# Shaping a nanobody against a Chloroflexota JAB domain-containing protein

Target, a JAB domain-containing protein from Chloroflexota: MAKRPTALKIPRSILNQAYRQARRSFPNECCGWLSGSRDSDEVSRIRECVNAQSSGNHPTKPSRTAEIAYVFTSTDLIDLYHSLDTKMPARIIFHSHPNGRAYLSPTDRQVATSPWGDGPVYPVQQLVIGIDGDQIVEAALFSWSDEDLDFIEVDRYDGAHI

Starting binder, a 124-residue nanobody: QVQLVESVGGLVQPGDSLRLSCAASGPNFDVYPIAWFRQVPGKEREFVSHIRRDGKANYADSVEGRFTISRDSAKRTVYLQMNTLAPEDTAAYYCAASLLANIWLLSGEGIHSWGQGTLVTVSS

A model of the two together, with the target as the first chain:
């Protein structure tokens, strides 16, 4: 029987750093990742990445794009991949939604999932931060479920007046 | 910037096999998924196969079961073994490197580097 995925633990200090990045980027989406020891169930570091959609440094020039609200630069993507071979790999990718809602949109699911039905593109969980003009409203963590063949919500966090 | 060079293609008969190679040079080869695309003149490039850095391979429906992609990290080379070739496989074949291994790869979007291409002709 496939076991339901378990949420990685995010220390409050790390979560707040991601919240502050979301505030600095608002109303644009922010993005980055959280890393931690391969042997731990807890992340301990944050990499704040540049959203290439807002910076104009798109790593490629897609001739046809769906609604993509954030895109990693080539530098950030290379670093993400290199991290996967270290003892402190990326474990969670995060981004923000300026509509205040912490959910994986259809576009988020599509770009995070292999089109061949063999699971997620990256071996990471997905943290989504809902932010509006007044506050961090909520955040939620999603992980791939082999049983459901889709991302499912595995944890949820209170917002903050940030 | 990774650079990619395909092996010489060829002219073969239906039913024959041919192996293409894609030699990589430059930085960060180890992180790039590598794909093969093909293009018939006057048509858009179409996805053929890709292999991820962990060795997992995926194929277009039109070639699954006939083509096999593999990776030799020590030689910095990706191979496409093409078996049971048919005239419909005639095309220019390109290897490609992409940091994006999602739906964008299938459409040929999100390619960071392309090889120069090599012609495979299956006579009929």
């Amino acid at each position: 029987m496939a076991k339901r995925p378990t949420a990685l633990k995010i220390p409050r200090s790390i979560l707040n750093q991601a919240y502050r990045q979301a505030r600095r980027s608002f109303p644009n989406e922010c993005c980055g990742w959280l890393s931690g020891s391969r042997d731990s169930d807890e992340v301990s570091r944050i990499r704040e990445c540049v959203n290439a959609q807002s910076s104009g440094n798109h790593p490629t020039k897609p001739s046809r794009t769906a609604e993509i609200a954030y895109v990693f630069t080539s530098t950030d993507l290379i670093d993400l991949y290199h991290s996967l071979d270290t003892k402190m790999p990326a474990r969670i990718i995060f981004h923000s939604h300026p509509n205040g809602r912490a959910y994986l949109s259809p576009t988020d699911r599509q770009v995070a999932t292999s089109p061949w039905g063999d699971g997620p593109v990256y071996p990471v969980q997905q943290l989504v931060i809902g932010i509006d003009g007044d506050q961090i409203v909520e955040a939620a963590l999603f992980s791939w479920s082999d049983e459901d063949l889709d991302f499912i919500e595995v944890d949820r966090y209170d917002g903050a007046h940030i | 910037q990774v650079q990619l060079v395909e092996s010489v293609g060829g002219l073969v008969q239906p039913g024959d096999s041919l192996r293409l190679s894609c030699a990589a040079s430059g930085p960060n080869f180890d992180v790039y998924p590598i794909a093969w695309f093909r293009q018939v003149p006057g048509k858009e490039r179409e996805f053929v196969s890709h292999i991820r850095r962990d060795g997992k391979a995926n194929y277009a429906d039109s070639v699954e079961g006939r083509f096999t992609i593999s990776r030799d990290s020590a030689k910095r080379t990706v191979y496409l073994q093409m078996n049971t070739l048919a005239p419909e496989d005639t095309a220019a074949y390109y290897c490609a490197a992409s940091l994006l291994a999602n739906i964008w790869l299938l459409s040929g979007e999100g390619i960071h580097s392309w090889g120069q291409g090599t012609l495979v002709t299956v006579s009929s």

The site combines a helical face, including target I78, Y81, H82 and D85, with a patch running from target V111 into the loop carrying P115, W116 and D118. The nanobody's CDR1 meets the helical face, its framework touches the loop, and CDR2 and CDR3 reach both.

Numbering is sequential along each chain, with no antibody scheme, and residues belong to the binder unless marked as the target's. All structures and binding effects here are computed, and none has been tested experimentally. Each variant is made from the incumbent, the best design so far.

## The helical face and the W116 loop of the target

Problem: Are D30S and I103R worth making in the starting binder?

Solution: Probably, yes. A gain in binding is predicted. S30 removes a negative charge near target D85, plausibly easing repulsion, and V31 and Y32 pick up packing on the helical face, though V31 leaves target H82. R103 only grazes target Q110, where I103 packs. Neither substitution is isolated, and both carry forward.

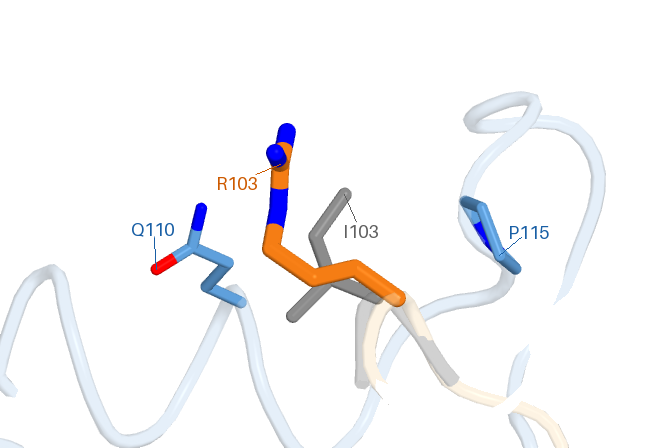
I103R beside target Q110 and P115, with the old side chain gray, the new one orange and target residues blue. Only one of the repeated predictions is pictured each time, with dashes for its possible hydrogen bonds; the discussion ignores those that don't recur across predictions.

Problem: Could P33T with N58H weaken the interaction?

Solution: Unlikely; the pair is predicted to strengthen it. T33 gives up proline's packing against target Y81, while R53 gains contact there. Like asparagine, H58 rests against target W116 and hydrogen-bonds to target D118. These contacts do not clearly explain the gain. Both substitutions join the incumbent.

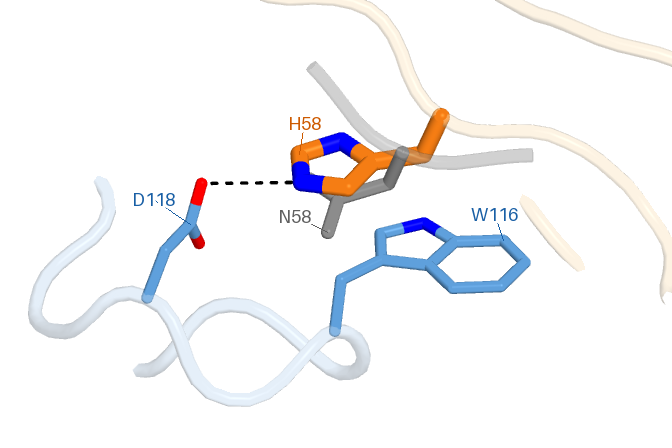
N58H beside target W116 and D118.

Problem: Which binds more strongly, the incumbent or a variant with H58N and W104G?

Solution: Neither; their predicted binding looks equivalent. N58 keeps the same contacts with target W116 and D118. G104 loses tryptophan's packing against target Q110 and V111, while R103 gains packing against target P115, perhaps compensating. The incumbent stays.

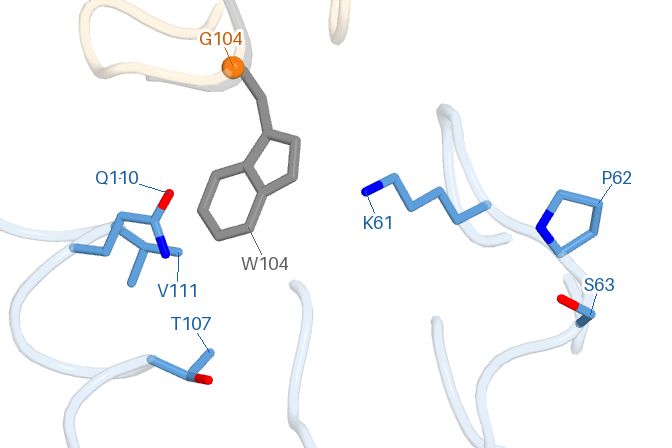
W104G among target K61, T107, Q110 and V111.

Problem: How do S30I and N102E affect binding?

Solution: Negatively, by prediction. Position 30 only brushes target H82 either way. N102 packs against target V111 and hydrogen-bonds to its backbone, whereas E102 lies against target P115 and W116. Glutamate lacks asparagine's hydrogen-bond donor, which may explain the loss. Neither is kept.

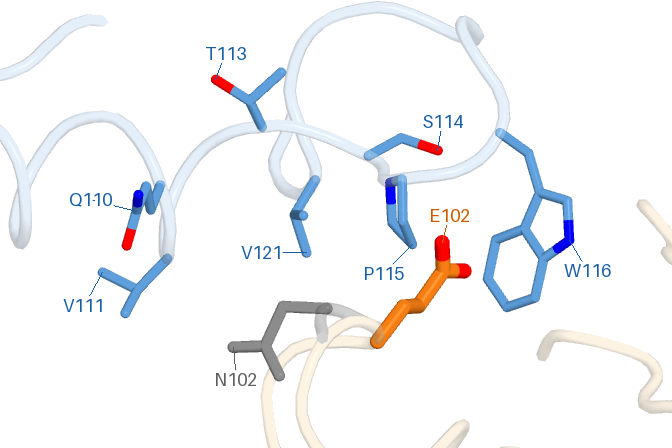
N102E near target V111, P115 and W116.

Problem: Is it worth introducing H58Y and W104K?

Solution: Probably not; binding is predicted to fall. Y58 still meets target W116 but loses the hydrogen bond to target D118. K104 leaves target Q110 and V111, and N102 also loses its packing against the latter. Since glycine is tolerated at 104 in an earlier variant, the missing bond is a plausible cause. The incumbent stands.

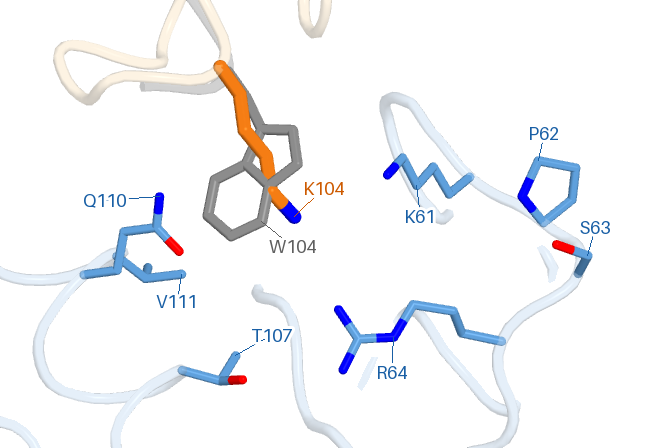
W104K among target R64, Q110 and V111.

## Around the target's Y81 and H82

Problem: Could N28Q and K56E loosen the binder's hold?

Solution: Yes, weaker binding is expected. Q28 preserves the packing against target I78 and the hydrogen bond to target H82. E56, however, puts a negative charge near target D118, making repulsion the likelier cause. W104 also trades target V111 for target R64. Both substitutions are dropped.

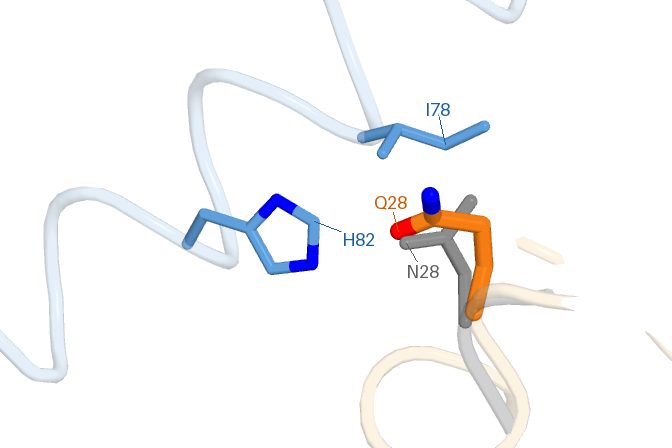
N28Q beside target I78 and H82.

Problem: How does S30T with V31L rank against the incumbent?

Solution: The incumbent is predicted to bind more strongly, and remains. T30 loses a faint contact with target H82, while L31 keeps valine's packing against target Y81 and H82 and adds target I78. The contacts leave the decline unexplained, but show that extra packing need not help.

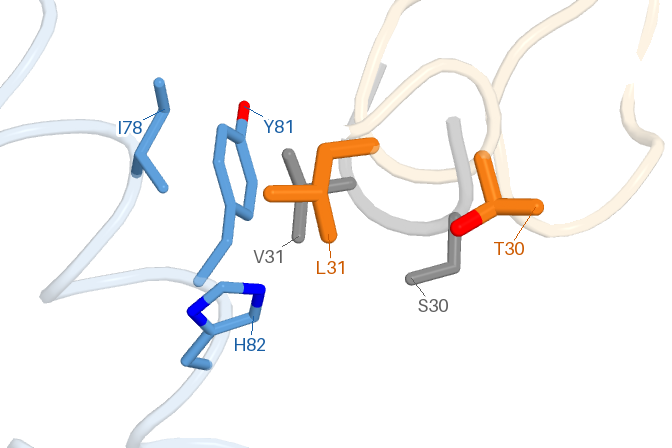
V31L and S30T beside target I78, Y81 and H82.

Problem: What is the effect of L99T and G110L on binding?

Solution: Strongly negative, as modeled. L99 lies across target S74, L77, I78 and Y81. The smaller, more polar T99 keeps the backbone hydrogen bond to target Y81 but loses target S74 and I78. L110 adds packing against target T60, and N102 loses its packing against target V111. Poorer hydrophobic coverage of the helix probably contributes, and the pair is discarded.

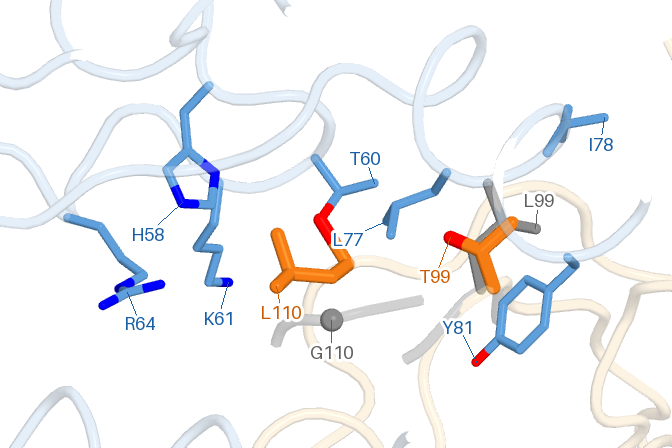
L99T and G110L with target T60, L77, I78 and Y81.

Problem: Would R53Y and G110K be worthwhile?

Solution: Probably not; a drop in binding is predicted. Y53 still leans on target Y81 but cannot replace arginine's salt bridge to target D85, and R52 loses its bridge to target D118. Position 110 makes only glancing contacts before and after, so the lost charge pairs seem the likelier cause. Neither carries forward.

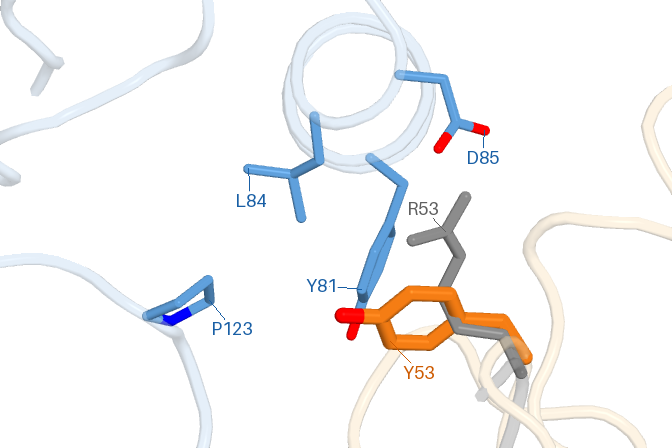
R53Y near target Y81, L84 and D85.

Problem: Might H58K and L99Y weaken the interaction?

Solution: Yes, a large loss is predicted. The variant cannot be placed reliably on the target, so its contacts are unknown. Tyrosine may be too bulky for leucine's seat on the helix, and lysine may not reproduce histidine's bond to target D118. The incumbent is retained.

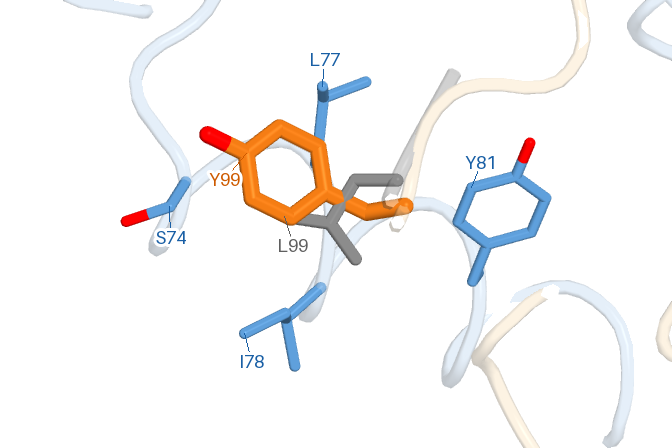
L99Y with target S74, L77, I78 and Y81.

Problem: Between the incumbent and N28Y with H58K, which binds more strongly?

Solution: The incumbent, by a wide predicted margin, so it stays. Y28 packs against target I78 and H82 but loses the hydrogen bond to the latter. K58 likewise keeps target W116 but loses the bond to target D118. Packing apparently cannot replace these polar links, though their separate contributions are unknown.

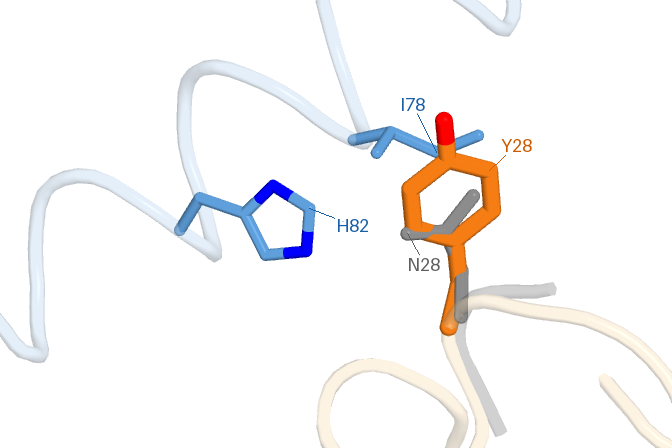
N28Y beside target I78 and H82.

## The rim of the interface

Problem: What is the effect of Y59R and G110R?

Solution: Neutral, by prediction. Neither residue at 59 touches the target consistently, and position 110 swaps a glancing contact with target T60 for one with target V71. Both arginines probably sit too far out to matter. The incumbent is unchanged.

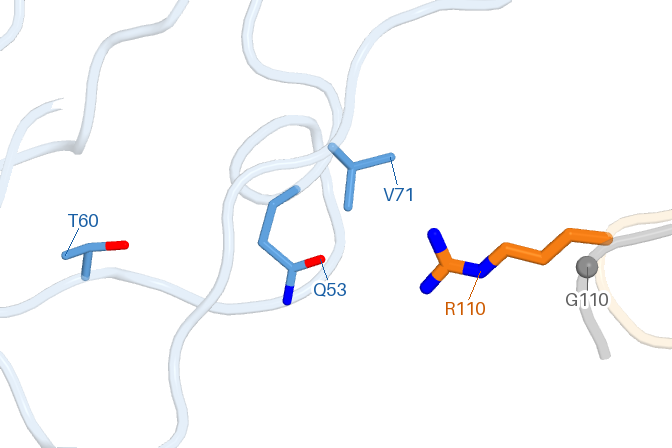
G110R near target Q53, T60 and V71.

Problem: Are Y59L and H112Q worth adding?

Solution: Probably, yes; stronger binding is expected. H112 merely skims target S74, whereas the flexible amide of Q112 hydrogen-bonds to it. L59 now brushes target W116, and R103 gains packing against target P115, although N28 leaves target I78 and R52 loses its salt bridge to target D118. The new bond may explain the gain, but is not tested alone. Both substitutions enter the incumbent.

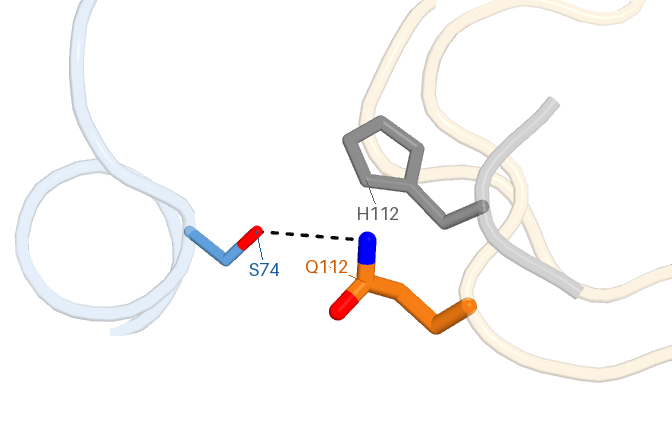
H112Q beside target S74.

## CDR3 and the target's V111 patch

Problem: Could R52S and N102S weaken binding?

Solution: Yes, that is the prediction. S52 loses arginine's light contacts around target D118. The shorter S102 loses both the backbone hydrogen bond and the packing at target V111, while F47, A101 and W104 each lose a packing partner. Asparagine may help position the loop, though R52S could share the blame. Neither is adopted.

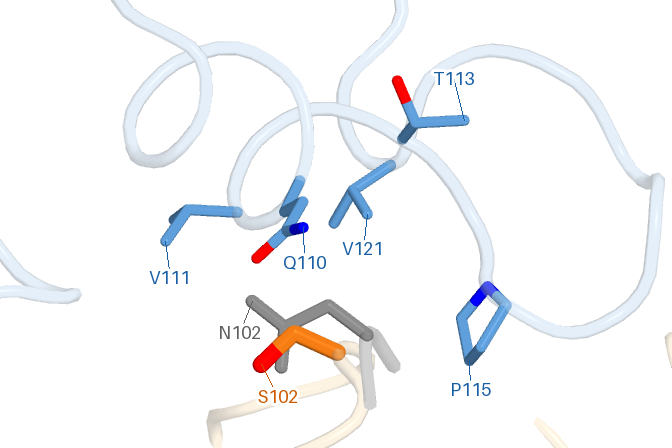
N102S among target Q110, V111, P115 and V121.

Problem: How do N102P and W104L compare with the incumbent?

Solution: The incumbent is predicted to bind far more strongly, and is kept. P102 cannot donate a hydrogen bond to target V111 and lies against target P115, W116 and V121 instead. L104 loses all of tryptophan's packing, which now spans target R64, I68, Q110 and V111. New bonds from R103 to the target backbone and a restored R52 salt bridge apparently fail to compensate.

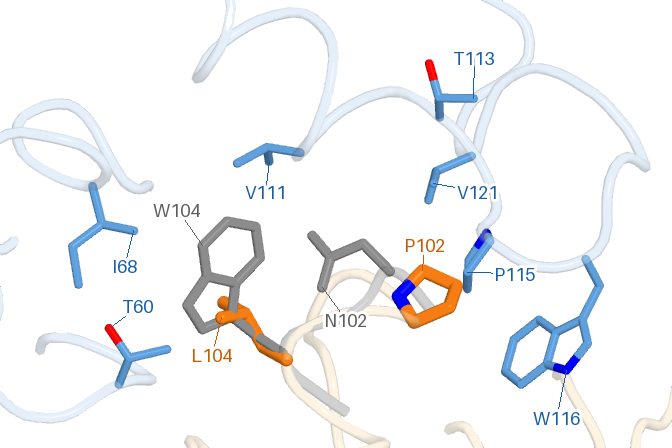
N102P and W104L with target I68, V111, P115, W116 and V121.

Problem: What effect do W104F and L105P have on binding?

Solution: A negative one, as computed. F104 leaves tryptophan's patch and only grazes target P115 and W116, while P105 gains packing against target W116. A101, N102 and R103 each lose a packing partner, suggesting that the loop rearranges, perhaps because proline restricts its backbone. The pair is set aside.

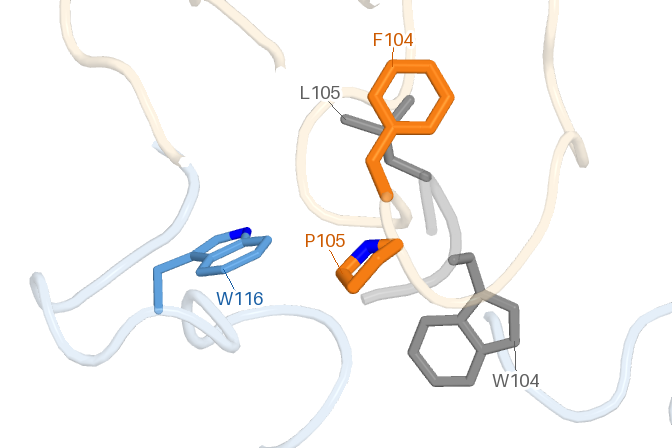
W104F and L105P beside target W116, with the old binder overlaid on the new pose.

## The whole interface

The best design carries D30S, P33T, N58H, Y59L, I103R and H112Q. Its interface is modeled with confidence, and its predicted binding is far better than the starting binder's.

Final sequence: QVQLVESVGGLVQPGDSLRLSCAASGPNFSVYTIAWFRQVPGKEREFVSHIRRDGKAHLADSVEGRFTISRDSAKRTVYLQMNTLAPEDTAAYYCAASLLANRWLLSGEGIQSWGQGTLVTVSS

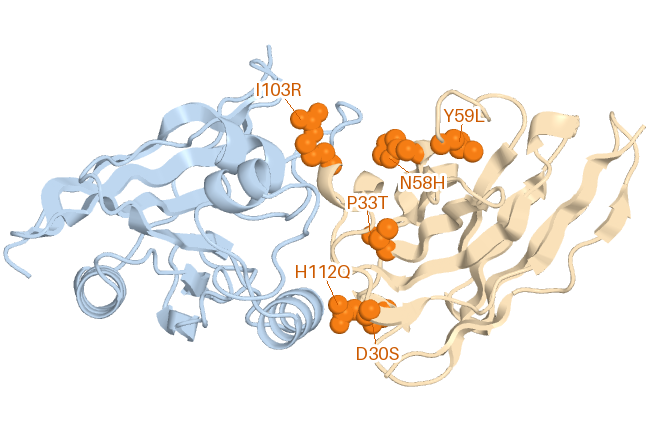
The final complex, with the target pale blue, the binder pale orange and side chains that differ from the start as orange spheres.

On the helical face, the predictions favor leucine at 99 across target S74, L77, I78 and Y81, with a compact valine at 31. Polar partners surround this packing: N28 bonds to target H82, R53 pairs with target D85, and Q112 bonds to target S74.

At the loop, they favor F47, H50 and L106 against target W116, plus a residue at 58 that also hydrogen-bonds to target D118, as histidine and asparagine do. Asparagine at 102 appears best suited to the backbone of target V111. W104 packs broadly nearby, although one earlier variant does without it at no predicted cost.

Because every substitution comes in a pair, these preferences are inferences. The predictions argue against acidic residues near target D85 or D118, threonine or tyrosine at 99, prolines at 102 or 105, and trading a hydrogen bond or salt bridge for bulk alone.